Interviewer: The target is the ribonuclease P protein component from Micrococcaceae: MLPKSQRLRLAQDLTATVRSGVRSGRRNVVLYARLRNDDVQGDRFGFIVSKAVGNAVHRNLTKRRMREISRILRTEDGNIDYVLRALPGAAELPWTELNRQIIGAHQSVLRKVQDSRA

The starting nanobody, numbered sequentially, is: DVQLVESGGGVVQPGGSLRLSCVASGYSVRNSFTGWYRQAPGKEREKVAHIYNKDLIWYADSAKGRFTISRDESKNTVYLQMNSLRPEDTAAYYCRAYRLDSGTSYWGQGTLVTVSS

Predicted structure:
């Protein structure tokens, strides 16, 4: 489980990331990313797992899995807010495939964040 | 039967270099996300660098420009080349592997680095 300082929990920060951030989609996940303009250090991750993903057991499993890889991807000196959205089918993926999609989406949004700074 | 074995630690003067190795067995390093961590006495463990592939590498600010993480798939090994070492780099260094197929992490036992004159 991510510590409080690493979780994206305020509704307005989550909304801002989804609405105004860059994004990259895969078959079963979408990752949004937004640079922060505050002086709080550390990447933060938020998660969206709608009822379209499945029942409560499937949704909780999916969110737990997404939290695990987010701990690996975040950097302590970063300043990016991320939102991981699960799409239908995410709960049925093998660990390897879920991780691969998230890692690929993460690489893509990092490139887009870097490109938008110019 | 997953094992991570670190080596390459030792005592070195300030300005010196060491290369740490993390040899993995029981899985392929190409299927994992590998990080180097360090812990100085009385301090919390901190991540220094991580690698998934050549396009996904990260360094902590304290390591940028001095440390290089790399991977040799043929030897199933992840390296940390540490240059321009300083006394504040003195710590036990650990590798950690996050396996993509299971979502679990494994730690090595650590290798000690001492930087002193």
């Amino acid at each position: 489980m991510l510590p409080k300082s690493q979780r994206l929990r305020l509704a307005q920060d989550l909304t801002a990331t989804v609405r105004s951030g860059v994004r990259s989609g895969r078959r079963n996940v979408v990752l949004y990313a937004r640079l922060r303009n505050d002086d709080v250090q550390g990447d933060r991750f938020g998660f969206i797992v709608s009822k379209a993903v499945g029942n409560a057991v499937h949704r909780n499993l999916t969110k737990r899995r997404m939290r695990e890889i987010s701990r690996i991807l975040r950097t302590e000196d970063g300043n990016i807010d991320y939102v991981l959205r699960a799409l239908p089918g995410a709960a049925e993926l093998p660990w390897t495939e879920l991780n691969r999609q998230i890692i690929g989406a993460h690489q893509s949004v990092l490139r887009k964040v870097q490109d938008s700074r110019a | 039967d997953v094992q991570l074995v670190e080596s390459g630690g030792g005592v070195v003067q300030p300005g010196g270099s060491l290369r740490l190795s993390c040899v993995a067995s029981g899985y392929s390093v190409r299927n994992s996300f590998t990080g180097w961590y360090r812990q100085a006495p009385g301090k919390e463990r901190e991540k220094v660098a991580h690698i998934y592939n050549k396009d996904l590498i990260w360094y902590a600010d304290s390591a940028k420009g001095r440390f290089t993480i790399s991977r040799d798939e043929s030897k199933n090994t992840v390296y940390l080349q540490m240059n321009s070492l300083r006394p504040e780099d003195t710590a036990a260094y650990y590798c950690r592997a996050y396996r993509l197929d299971s979502g679990t992490s494994y730690w090595g036992q650590g290798t000690l680095v001492t930087v002193s004159s």

Designer: Every structure and binding effect here is inferred by computation, not observed.

Interviewer: Say whether mutating the binder's leucine 100 to phenylalanine, in CDR3, raises predicted binding.

Designer: It doesn't; it lowers it. Leu100 hydrogen-bonds through its backbone to target Thr96 and Asn99 and rests against Asn99 and Ile103. The variant cannot be placed reliably, perhaps because a rigid ring fits poorly against this helix. The starting design remains the incumbent.

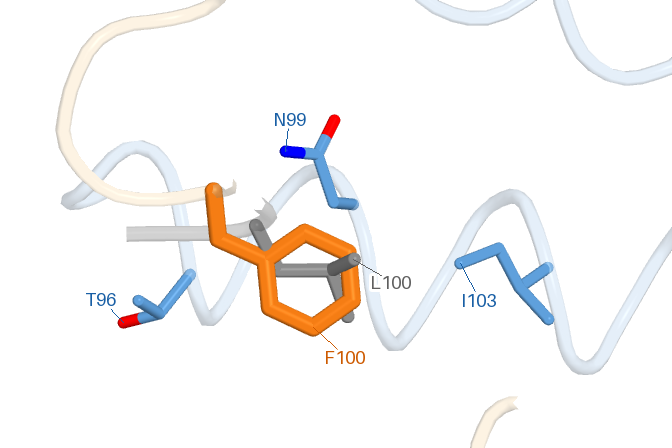
Leucine 100 to phenylalanine, with the old side chain gray, the new one orange, and target Thr96, Asn99 and Ile103 blue. Each close-up shows one of several predicted models, with close polar atoms joined by dashes; a bond that most other predictions lack is treated as absent in the text.

Interviewer: True or false: tryptophan 58 to histidine in CDR2, with glycine 103 to phenylalanine in CDR3, weakens predicted binding.

Designer: True, greatly. Trp58 lies against target Thr75 and hydrogen-bonds to Asp77, while Gly103 grazes target Trp95. No dependable complex emerges. The smaller ring at 58 could lose loop contact, or the bulk at 103 could crowd the target.

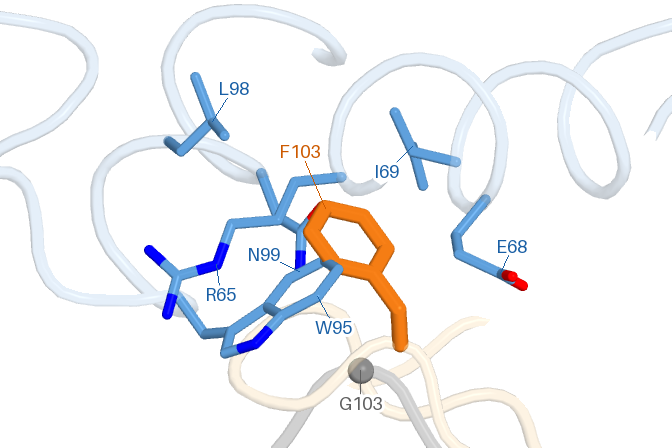
Glycine 103 to phenylalanine, overlaid on the earlier pose near target Glu68 and Trp95.

Interviewer: Should asparagine 53 to arginine in CDR2, with glycine 103 to tyrosine, keep, gain or lose binding?

Designer: It is expected to lose a great deal. Asn53 only brushes target Gln107, and the variant's placement is uncertain. Another ring at 103 suggests crowding again, though the arginine could also be responsible.

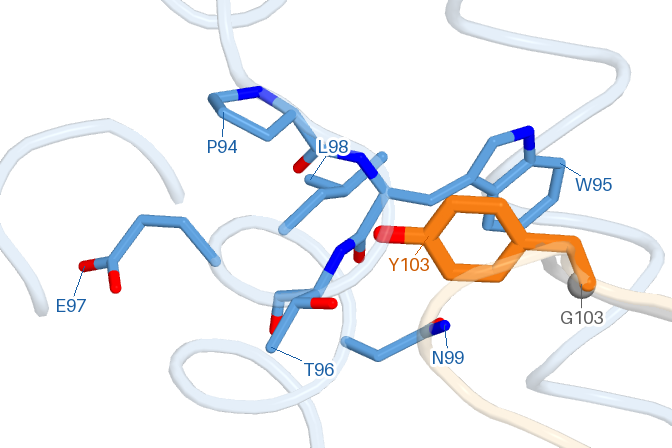
Glycine 103 to tyrosine, overlaid on the earlier pose near target Trp95, Thr96 and Asn99.

Interviewer: Tell me what serine 102 to threonine, in CDR3, does to affinity.

Designer: It raises predicted affinity sharply, making this the incumbent. Either residue only skims target Trp95, and an unfavorable approach to target Asp77 shifts from binder Asp61 to Glu46. The contacts don't explain so large a gain.

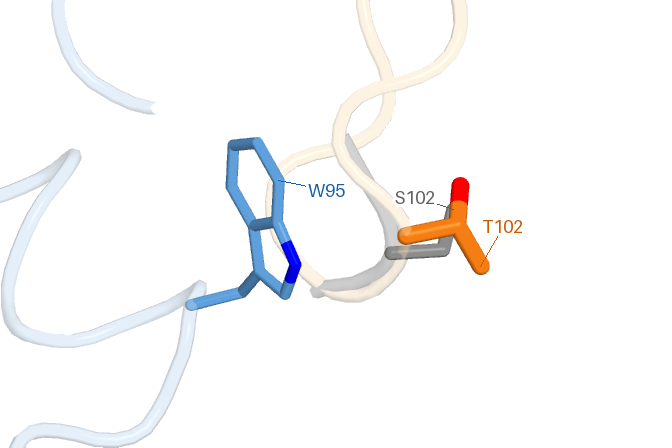
Serine 102 to threonine beside target Trp95.

Interviewer: Say whether phenylalanine 33 to valine in CDR1, with leucine 56 to tyrosine in CDR2, raises binding.

Designer: It does in the prediction, and both carry forward. Val33 keeps target Ile72 and Ile103 but gives up Leu73. Tyr56 retains leucine's contact with target Gln107, reaches Ile103 and hydrogen-bonds to His106. Binder Tyr98 also gains a hydrogen bond to target Trp95. Neither mutation can be credited alone.

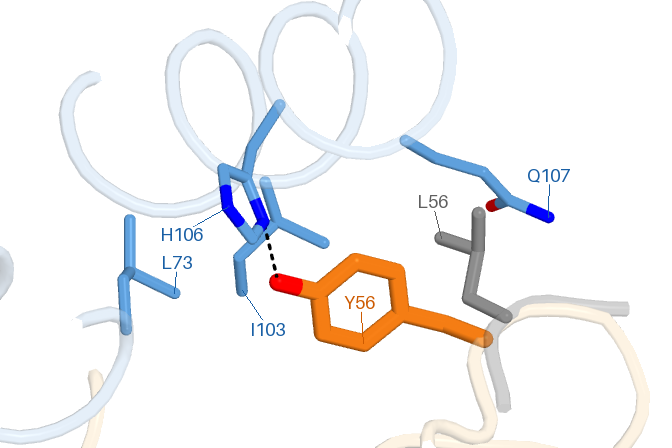
Leucine 56 to tyrosine among target Leu73, Ile103, His106 and Gln107.

Interviewer: True or false: combining tyrosine 52 to tryptophan, arginine 96 to glutamine, tyrosine 98 to leucine and leucine 100 to proline weakens binding.

Designer: True, predicted binding falls steeply. In CDR2, Tyr52 touches target Ile103. In CDR3, Arg96 hydrogen-bonds to target Arg71's backbone, and Tyr98 covers target Glu68, Ile69, Ile72 and Asn99. Proline also removes the backbone hydrogen-bond donor at 100. With no trustworthy pose, these effects can't be separated.

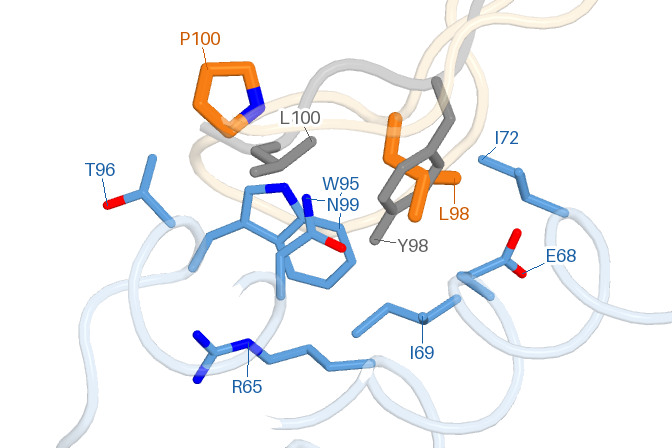
Tyrosine 98 to leucine and leucine 100 to proline near target Ile69, Ile72, Thr96 and Asn99.

Interviewer: Is binding kept, gained or lost with asparagine 31 to aspartate, tyrosine 52 to phenylalanine, arginine 99 to leucine and threonine 104 to arginine?

Designer: A gain is predicted, and all four join the incumbent. In CDR1, Asp31 forms a salt bridge with target Arg100, where asparagine had no lasting contact. Phe52 holds target Ile103 without the hydroxyl. In CDR3, position 99 still just grazes target Asn99, and 104 stays uninvolved. The charge pairing may help, but this step doesn't isolate it.

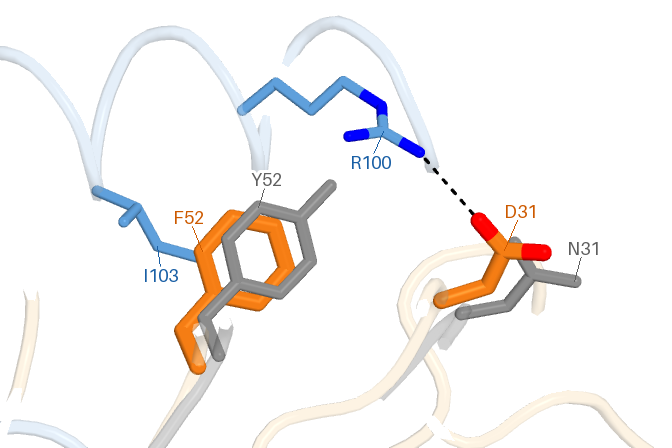
Tyrosine 52 to phenylalanine and asparagine 31 to aspartate beside target Arg100 and Ile103.

Interviewer: Tell me what phenylalanine 52 to leucine, tyrosine 56 to alanine, tyrosine 98 to phenylalanine and serine 105 to phenylalanine do to affinity.

Designer: They lower modelled affinity drastically, leaving no reliable arrangement. The rings at 52 and 56, both against target Ile103, disappear. Tyr98 loses the hydroxyl that probably bonds to target Asn99, and CDR3 gains bulk where Ser105 brushes target Ile72. Any of these might contribute.

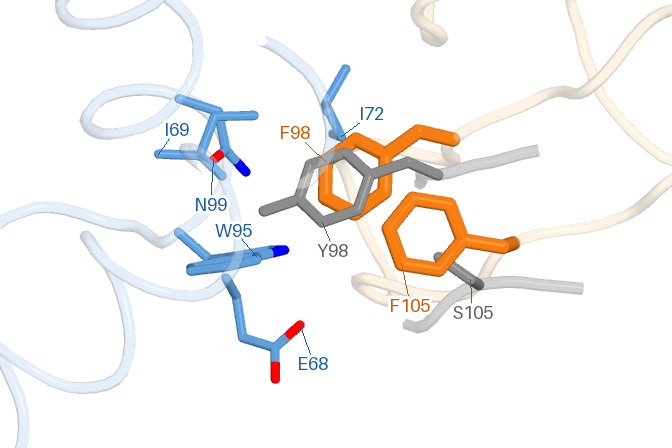
Tyrosine 98 to phenylalanine and serine 105 to phenylalanine near target Glu68, Ile72 and Asn99.

Interviewer: Say whether aspartate 55 to glutamate, in CDR2, with leucine 100 to lysine raises binding.

Designer: It doesn't; predicted binding is far lower, and the pose is unresolved. Asp55 bonds to target Gln107 through its backbone, which glutamate could also do. Leu100 lies against target Arg100 and Ile103, so I suspect lysine, which brings positive charge to an arginine and a nonpolar surface.

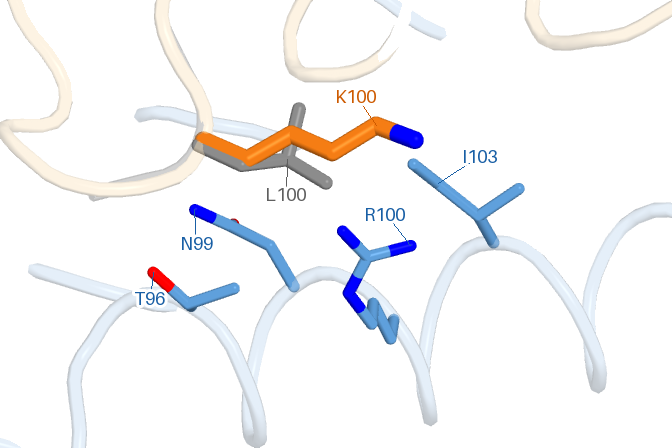
Leucine 100 to lysine, overlaid on the earlier pose near target Thr96, Arg100 and Ile103.

Interviewer: True or false: phenylalanine 52 to tyrosine, tryptophan 58 to tyrosine, leucine 100 to serine and glycine 103 to tryptophan make a weaker binder.

Designer: True, much weaker by prediction, with no convincing complex. Tyrosine at 52 is tolerated in earlier designs, and 58, beside target Thr75, stays aromatic. Likelier causes are serine giving up leucine's packing and tryptophan crowding target Glu68 and Trp95.

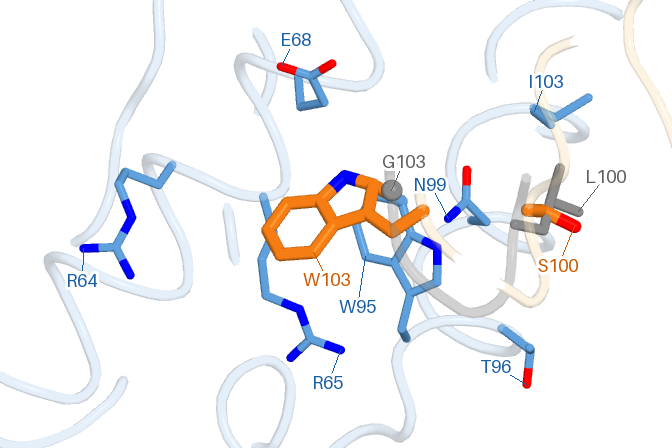
Leucine 100 to serine and glycine 103 to tryptophan near target Glu68, Trp95, Asn99 and Ile103.

Interviewer: Would tyrosine 56 to glutamine with glycine 103 to asparagine keep, gain or lose binding?

Designer: A heavy loss is expected. Tyr56 spans target Leu73, Ile103, His106 and Gln107, while the variant's contacts are uncertain. Either mutation could matter, though every replacement of Gly103 so far accompanies a large drop.

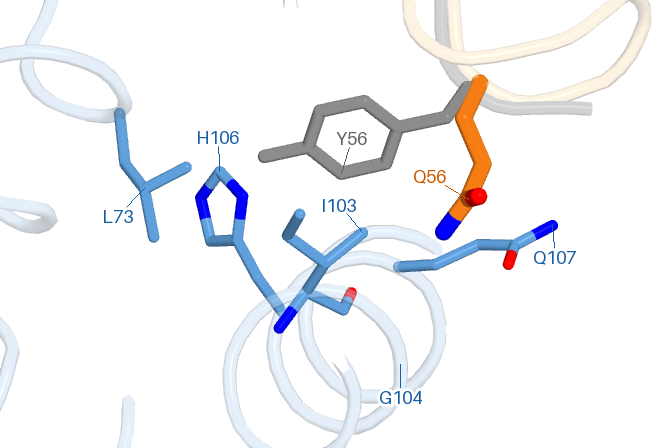
Tyrosine 56 to glutamine, overlaid on the earlier pose near target Leu73, His106 and Gln107.

Interviewer: Tell me what tyrosine 56 to alanine with tryptophan 58 to asparagine does to affinity.

Designer: It raises computed affinity, and the pair is kept. Ala56 only skims target Ile103 and Gln107, and position 58 trades target Thr75 for Leu110. Binder Val33 gains target Ile103, framework Glu46 meets target Glu76, and framework Lys47 bonds to target Leu73's backbone. Smaller side chains may let the binder settle differently, outweighing the loss of Asp31's salt bridge and Asp55's hydrogen bond.

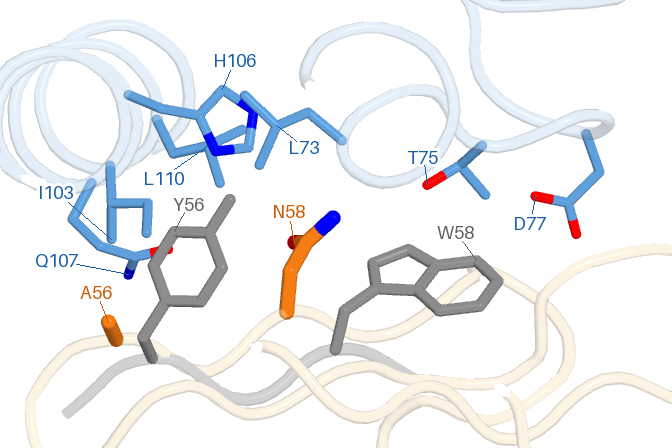
Tyrosine 56 to alanine and tryptophan 58 to asparagine near target Thr75, Ile103, Gln107 and Leu110.

Interviewer: Say whether valine 33 to threonine with tyrosine 98 to aspartate raises binding.

Designer: It doesn't; modelled binding drops severely, without a credible pose. Both mutations put polar groups where the binder covers target isoleucines, and aspartate may also repel target Glu68.

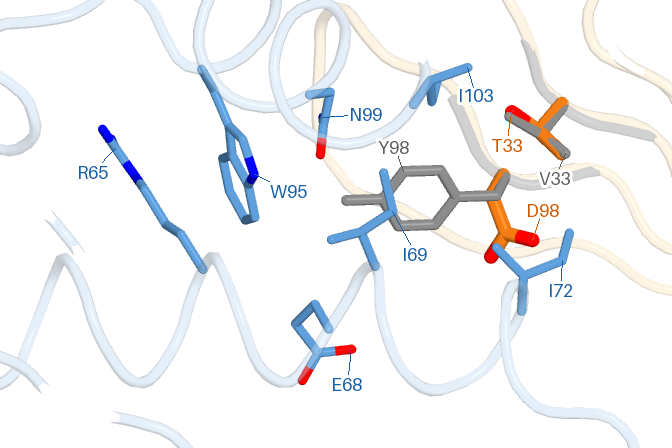
Tyrosine 98 to aspartate and valine 33 to threonine, overlaid on the earlier pose near target Glu68, Ile72 and Ile103.

Interviewer: True or false: aspartate 55 to glutamine with tyrosine 98 to isoleucine weakens binding.

Designer: True, the predicted loss is large. Position 55 grazes target Gln107 either way. Ile98 keeps target Ile72 but loses Glu68, Ile69 and Asn99, while binder Arg96 lets go of target Arg71 and Ile72. A new bond from binder His50 to target Ile72's backbone apparently cannot compensate. Being nonpolar seems insufficient at 98.

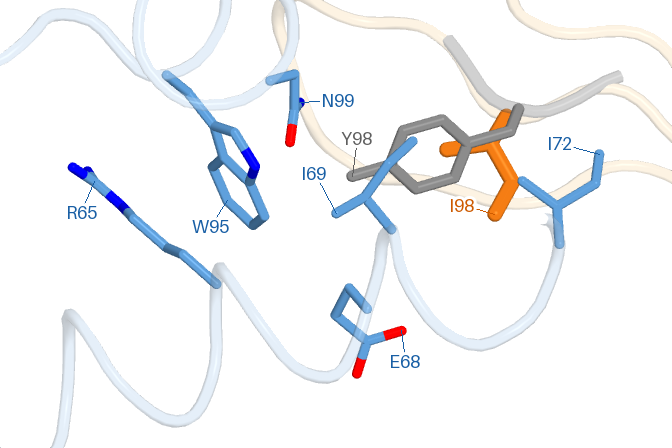
Tyrosine 98 to isoleucine among target Glu68, Ile69, Ile72 and Asn99.

Interviewer: Should phenylalanine 52 to leucine with arginine 96 to glycine keep, gain or lose binding?

Designer: It is predicted to lose binding. Leu52 still meets target Ile103, but Gly96 has none of arginine's hold on target Arg71 and Ile72, making it the likelier cause. Binder Val33, Lys47 and Tyr98 also shed contacts.

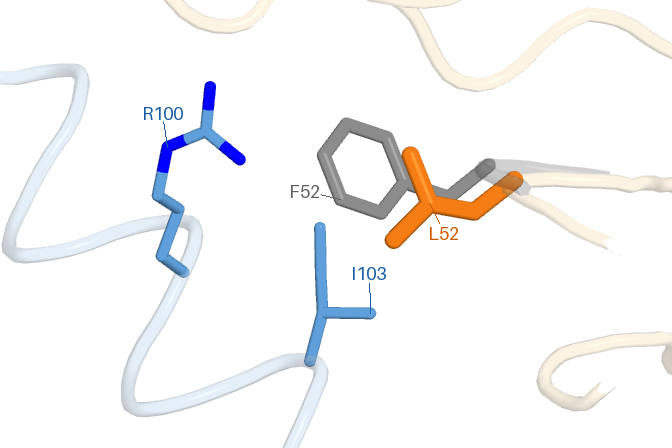
Phenylalanine 52 to leucine beside target Arg100 and Ile103.

Interviewer: Tell me what phenylalanine 52 to aspartate, with aspartate 101 to glycine in CDR3, does to affinity.

Designer: It lowers expected affinity greatly. Asp52 still touches target Ile103, and 101 still brushes target Trp95 and Thr96. However, binder Val33, Ile57 and Asn58 lose contacts with target Ile103, Gln107 and Leu110, respectively. A charge against isoleucine may unsettle that helix contact, or glycine may loosen CDR3.

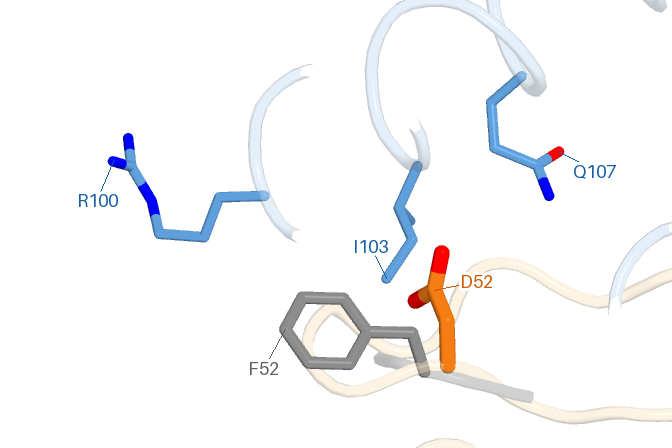
Phenylalanine 52 to aspartate beside target Arg100, Ile103 and Gln107.

Interviewer: Which design is best overall?

Designer: The incumbent carrying Asp31, Val33, Phe52, Ala56, Asn58, Leu99, Thr102 and Arg104. Its modelled interface is confident, and it is predicted to bind far better than the start: DVQLVESGGGVVQPGGSLRLSCVASGYSVRDSVTGWYRQAPGKEREKVAHIFNKDAINYADSAKGRFTISRDESKNTVYLQMNSLRPEDTAAYYCRAYLLDTGRSYWGQGTLVTVSS

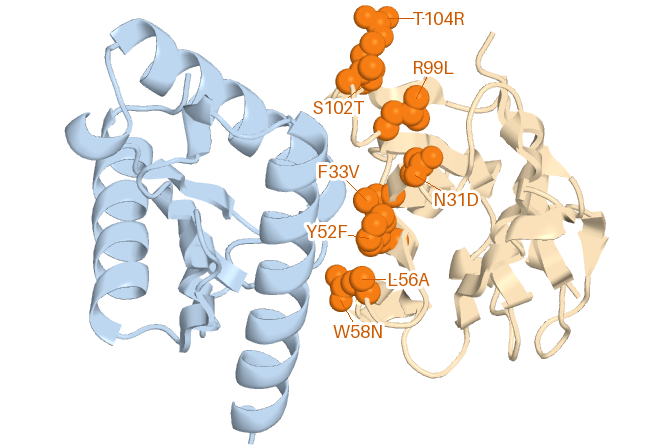
The final complex, target pale blue and binder pale orange, with side chains that differ from the start as orange spheres.

Interviewer: What does this target want from a binder?

Designer: The predictions favor nonpolar cover for the target's helical Ile69, Ile72 and Ile103, edged with hydrogen bonds. In the binder, that means tyrosine at 98 for its ring and hydroxyl, leucine at 100 with its backbone free to bond, valine at 33 and phenylalanine at 52. Arg96 and Lys47 supply long hydrogen-bond donors for the target backbone from Arg71 to Arg74. Threonine is favored at 102, for unclear reasons, and so is pairing alanine at 56 with asparagine at 58.

They disfavor phenylalanine at 100. On the less direct evidence of combined mutations, they also disfavor replacing Tyr98, Arg96 or Gly103, making 100 polar, or putting a negative charge at 52.